Biochemist: The target is an NlpC/P60 family protein from Microbacteriaceae, possibly just one domain of it, and the design is a 65-residue minibinder.

Target: MEVDDAVLPADARDGYETISAAEIRRAQQRAAFAAYSGPSARDFLANPPYPSFSLDQVVQVALQYQGVPYVYGGGTPAGFDCSGFTMFVYAQFGVALPHSSRAQGAGGIPISRADARPGDIVAMDRGGHVGIYLGNNTMVHAPMPGRVVEIEAIWDPNAWFVRYGA

Starting binder: RPARLSERERFRFFSALNADDVEEAEAILRAHGVDFDPRGFIGASQEEYDEFFDSQPPEVRELLA

A model of the two together, with the target as the first chain:
Amino acid sequence: MEVDDAVLPADARDGYETISAAEIRRAQQRAAFAAYSGPSARDFLANPPYPSFSLDQVVQVALQYQGVPYVYGGGTPAGFDCSGFTMFVYAQFGVALPHSSRAQGAGGIPISRADARPGDIVAMDRGGHVGIYLGNNTMVHAPMPGRVVEIEAIWDPNAWFVRYGA
Amino acid sequence: RPARLSERERFRFFSALNADDVEEAEAILRAHGVDFDPRGFIGASQEEYDEFFDSQPPEVRELLA
């Protein structure tokens, strides 16, 4: 390889205040967020592309956003936080979710773990986190800054499930 | 220099912010020797979050990175 990155400040990773991978990533995410011009959840609620609600279709739509970066306060494909991701997916079915994990976990119809279906909202961490249930103790979610929308095992033994839409 | 939060601690910190649990967010950072008021993050828009984060001392930013 003729080009060598050895002279880049990145080998002094994470300790440098002037340059860090996290700061560069966040600046890029900020630019992408400002440039986003696609549909918002509000746009979808006015004209849902999926006029009939289906938990199975919620899962199919949710999985299309794997790889979207977590952005605190984000509610579009330029970057999602946990409740912004669920809100954006559900809005495509005409179902309004609040952009608040506490409000999402406190709303809807409570569903037992035994009756939970893929597509239901799973809430955890005392209302601090939500995702879209996939069955088999897994979810797809926007986890935290520095990560992306991804499939993950549900870690909270006190996680609970709520149903919207139907 | 301050140690980074573990992955589990980072999850708990951001979950605490989402739950408006100021005391939990403070406690997590205090366990790492940092007294920090997280209220600038609570209910913040993406732009407000970035502005508040960027204004923090390096030890806070590194701990949360």

What does the site look like?

Structural biologist: It spans a helical stretch bearing the target's Arg26, Arg30 and Phe33, and a neighbouring surface around Tyr72, Arg102, Asp125 and Met144. All structures and binding effects here are computed, with nothing measured. Each binder variant is compared with the template, the best design so far.

Biochemist: What does A19I do in the binder's first helix?

Structural biologist: The predicted effect is neutral. Isoleucine keeps the backbone hydrogen bond to the target's Arg102 and reaches Arg126 and Gly127. Binder Asp20 loses its salt bridge and Leu17 its packing, perhaps cancelling the gain.

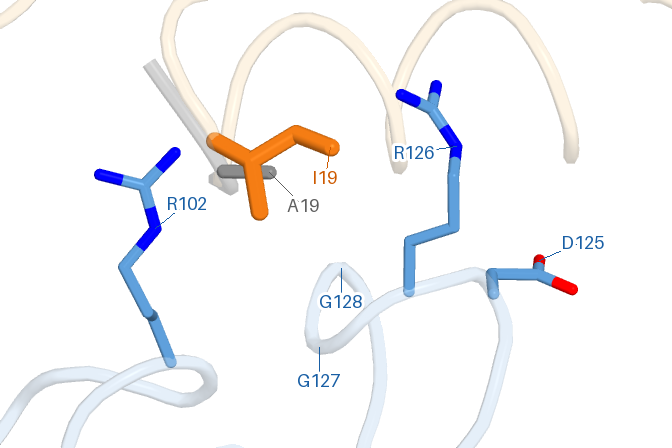
A19I near the target's Arg102, Arg126 and Gly127, with the old side chain gray, the new one orange and target residues blue. In every panel, a dashed line is a polar contact in that particular model; a bond that most other predictions lack is treated as absent in the text.

Biochemist: And E62Q, in the fourth helix?

Structural biologist: The modelled interaction is about the same. Glutamate has no steady partner, and glutamine only grazes the target's Gly15 and Tyr16.

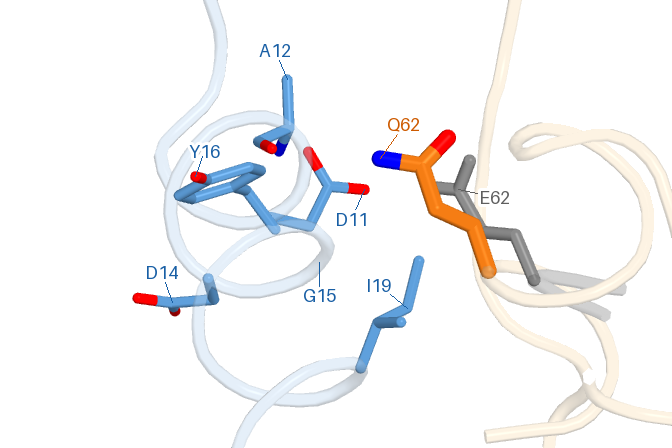
E62Q near the target's Gly15 and Tyr16.

Biochemist: What about L17F with F41R?

Structural biologist: The predicted effect is strongly negative. Binder position 17 stops packing against the target's Tyr72. Arg41, in a binder loop, still hydrogen-bonds to that tyrosine, but the backbone bond made by Phe41 is gone. Other contacts loosen too, and neither mutation can be blamed alone.

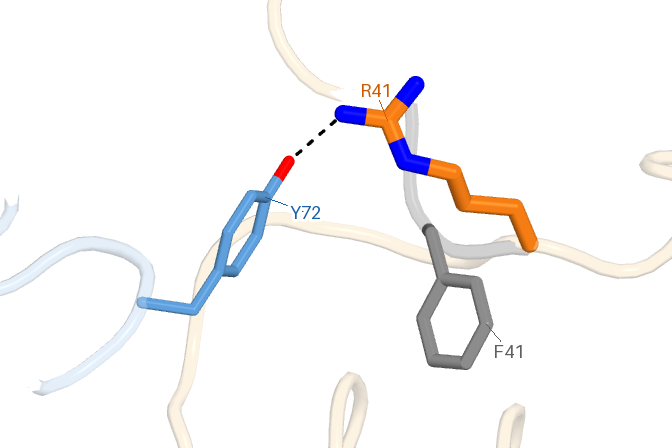
F41R beside the target's Tyr72.

Biochemist: How does F11A fare, in the first helix?

Structural biologist: The modelled interaction gets weaker. Phenylalanine lies against the target's Pro143, Met144 and Trp155, whereas alanine just brushes Met144. A methyl group probably leaves this hydrophobic patch uncovered.

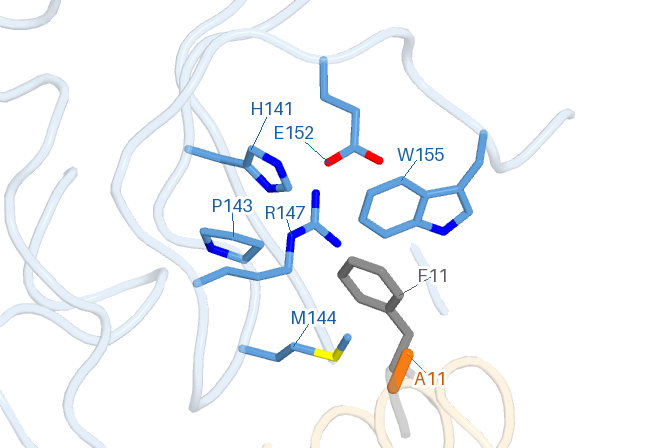
F11A near the target's Pro143, Met144 and Trp155.

Biochemist: What happens with E62D?

Structural biologist: Predicted binding hardly moves. Neither acid holds a steady contact with the target, so shortening the side chain seems to matter little.

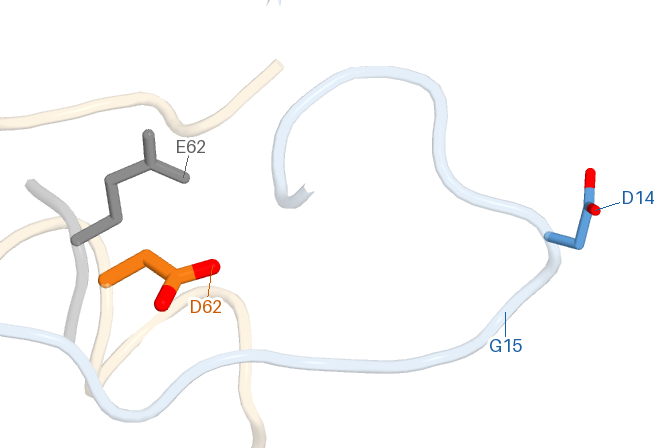
E62D near the target's Asp14 and Gly15.

Biochemist: And F14Y together with A19P?

Structural biologist: The modelled interaction gets much weaker, and the binder cannot be placed reliably, so its new contacts are unknown. In the template, Phe14 rests on the target's Tyr72 and Pro145, and Ala19 bonds to Arg102 through its backbone. An added hydroxyl might fit poorly, or proline might distort the helix.

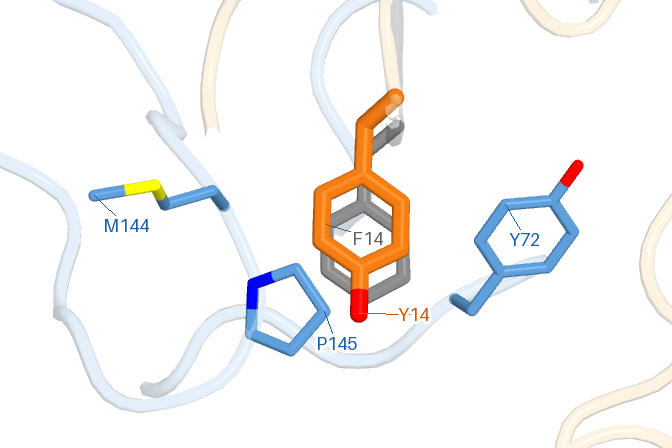
F14Y near the target's Tyr72, Met144 and Pro145.

Biochemist: What does the loop mutation A44L do?

Structural biologist: Its predicted effect is negative. Both alanine and leucine merely skim the target's Tyr72 and Gly73, so the contacts don't explain the loss.

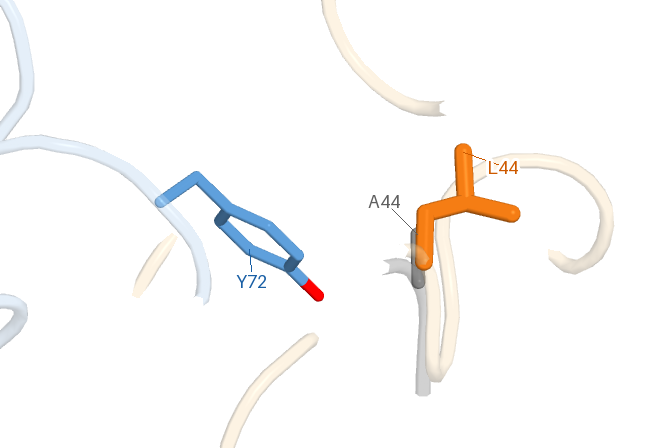
A44L beside the target's Tyr72.

Biochemist: How about R10H with D54N?

Structural biologist: Together they weaken the modelled interaction. Binder His10 leans on the target's Met144 but lacks arginine's hydrogen bond to the Pro145 backbone. In the third helix, uncharged Asn54 gives up the salt bridge to the target's Arg26 and only grazes Arg30. Either loss could matter.

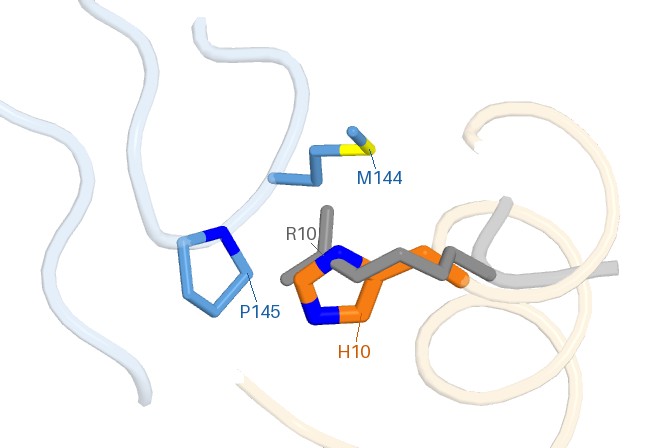
R10H near the target's Met144 and Pro145.

Biochemist: And Q46M, in the third helix?

Structural biologist: There is no clear predicted change. Methionine sits against the target's Phe33 and Val71 just as glutamine does, suggesting the amide is dispensable.

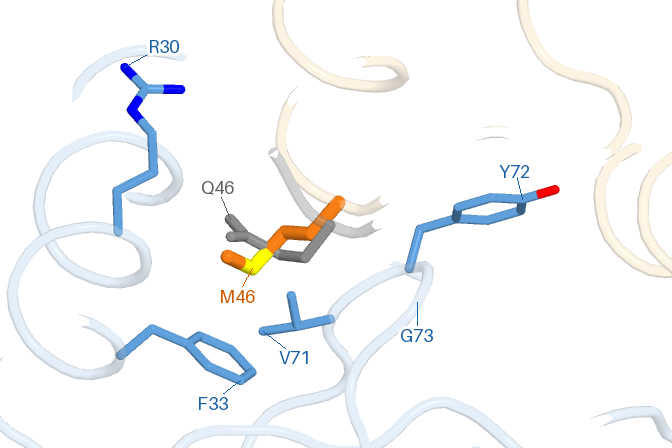
Q46M near the target's Phe33 and Val71.

Biochemist: What about E24R, in the second helix?

Structural biologist: The predicted effect is positive, and this variant becomes the template. Glutamate has no steady contact, while arginine forms a salt bridge with the target's Asp125, which plausibly outweighs the like charge of nearby Arg126. Binder Phe11 also shifts from the target's Pro143 and Met144 toward Asp125.

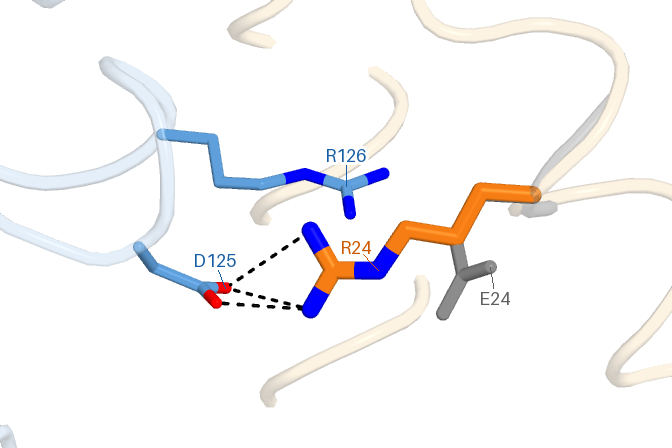
E24R near the target's Asp125 and Arg126.

Biochemist: What does A19I do on this template?

Structural biologist: The modelled interaction stays level, so the mutation is left out. Isoleucine adds packing on the target's Arg102, Arg126 and Gly127, and binder Glu7 pairs with the target's Arg147. However, binder Phe14 and Leu17 come away from the target's Tyr72, possibly offsetting that.

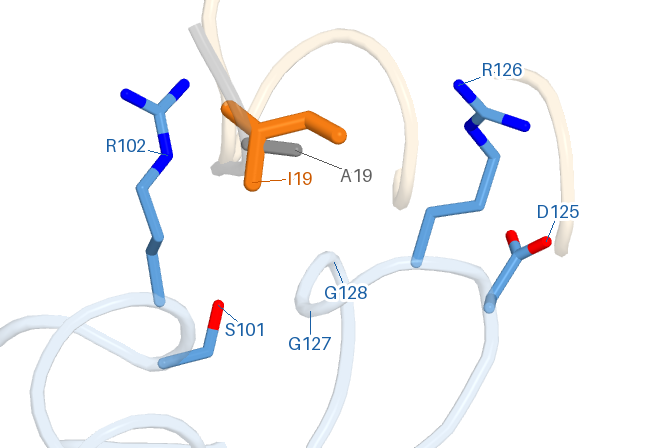
A19I near the target's Arg102, Arg126 and Gly127.

Biochemist: And E7D with F11L?

Structural biologist: The pair has a negative predicted effect. Binder Asp7 still touches the target's Met144. Leu11 keeps the target's Trp155 but trades Asp125 and His129 for Pro143 and Met144, and binder Arg24 loses its salt bridge. Position 11 may prefer an aromatic ring, though this variant doesn't isolate that.

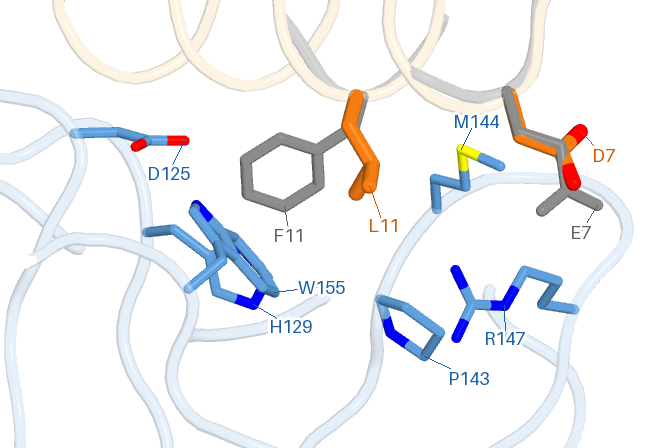
F11L and E7D near the target's Asp125, His129, Met144 and Trp155.

Biochemist: How does R10Q turn out?

Structural biologist: It leaves the modelled interaction essentially unchanged. Glutamine drops the hydrogen bond to the target's Pro145 backbone, only brushing that residue and Met144, while binder Glu7 gains a salt bridge to the target's Arg147. The hydrogen bond therefore looks replaceable.

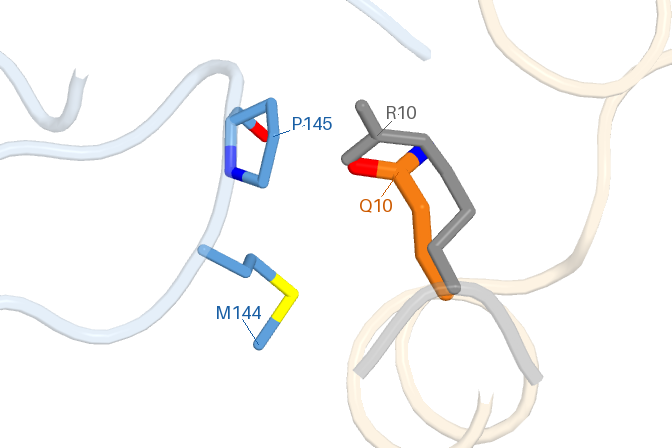
R10Q near the target's Met144 and Pro145.

Biochemist: What about A19I combined with Q46P?

Structural biologist: The modelled interaction gets stronger, and both mutations enter the template. Binder Ile19 covers the target's Arg102, Arg126 and Gly127, while Pro46 keeps Phe33 and Val71 and adds Gly73. Binder Arg4 also bonds to the target's Glu17 backbone, and binder Glu7 to Arg147. Since A19I alone is neutral, the gain probably needs proline, whose compact, rigid ring may suit this surface, either alone or helped by isoleucine.

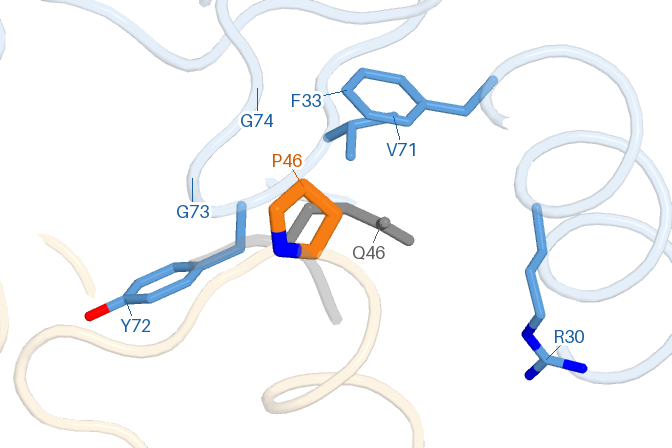
Q46P near the target's Phe33, Val71 and Gly73.

Biochemist: And S15A with N18Q, in the first helix?

Structural biologist: The predicted effect is negligible, so the template stands. Binder Ala15 still rests on the target's Asp125 and Gly128 without serine's hydrogen bonds. Gln18 moves its hydrogen bond from the target's Gly128 backbone to Tyr70, which may compensate.

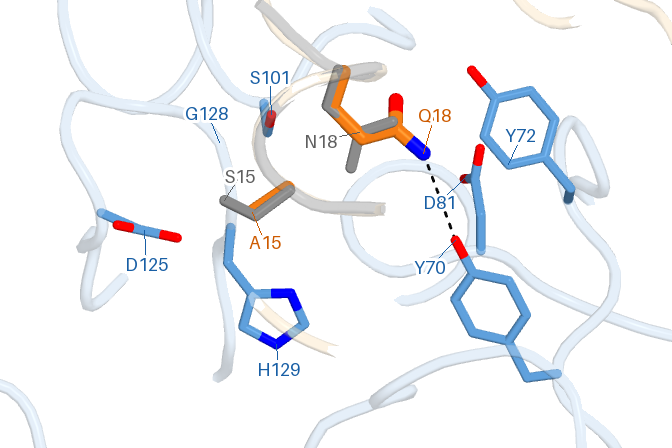
N18Q and S15A near the target's Tyr70, Asp125 and Gly128.

Biochemist: What comes of R4F with S15N?

Structural biologist: A weaker modelled interaction. Phe4, in a binder loop, finds no steady partner in place of the target's Glu17. Binder Asn15 retains the hydrogen bond to the target's Asp125 but loses the one to Gly128. The neutral S15A and N18Q variant also lacks those Glu17 and Gly128 bonds, so the cause may instead be added bulk.

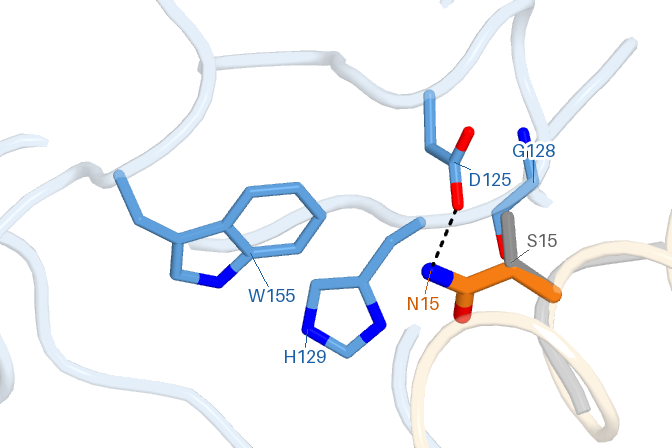
S15N near the target's Asp125 and Gly128.

Biochemist: And F41L?

Structural biologist: The predicted effect is negative. The backbone hydrogen bond to the target's Tyr72 survives, yet binder Arg4, Arg10 and Ser15 each lose contact with a partner. The phenyl ring may help hold the binder's shape, though the local contacts don't show why.

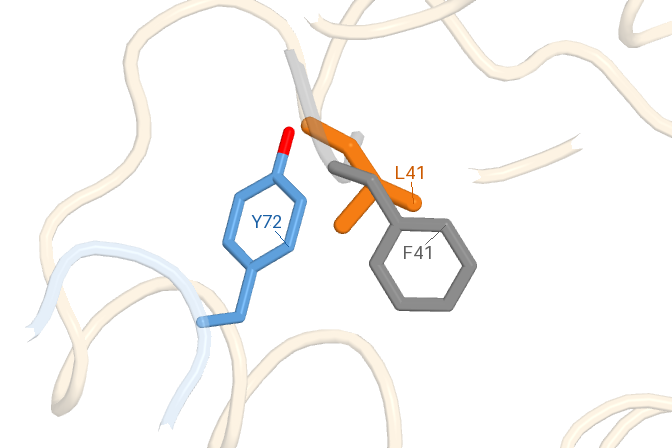
F41L beside the target's Tyr72.

Biochemist: Which design is best overall?

Structural biologist: The one carrying A19I, E24R and Q46P. Its modelled interaction is much stronger than the starting binder's, and the interface is predicted with confidence.

Final binder: RPARLSERERFRFFSALNIDDVERAEAILRAHGVDFDPRGFIGASPEEYDEFFDSQPPEVRELLA

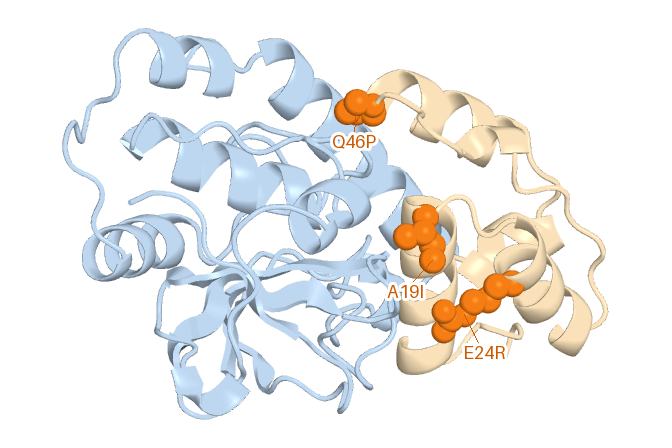
The whole final complex, with the target pale blue, the binder pale orange and the side chains that differ from the start as orange spheres.

Biochemist: So what does this target want from a binder?

Structural biologist: The predictions favor a large hydrophobic side chain at binder position 11, with phenylalanine against the target's Trp155. They favor surrounding the target's Tyr72 with binder Phe14, Leu17, Tyr49 and the backbone of Phe41. Proline at binder position 46 suits the target's Phe33 and Val71, at least alongside Ile19 over Arg102.

Charges should be complementary, with binder Asp50 and Asp54 facing the target's Arg26 and Arg30, Glu7 facing Arg147, and Arg61 facing Glu23. Arginine is favored over glutamate at binder position 24, although its bridge to the target's Asp125 is not a steady feature of the final model.

Binder position 62 tolerates the conservative swaps tried, and position 10 accepts glutamine. The predictions argue against alanine at 11, leucine at 41 or 44, and especially the pairs L17F with F41R and F14Y with A19P.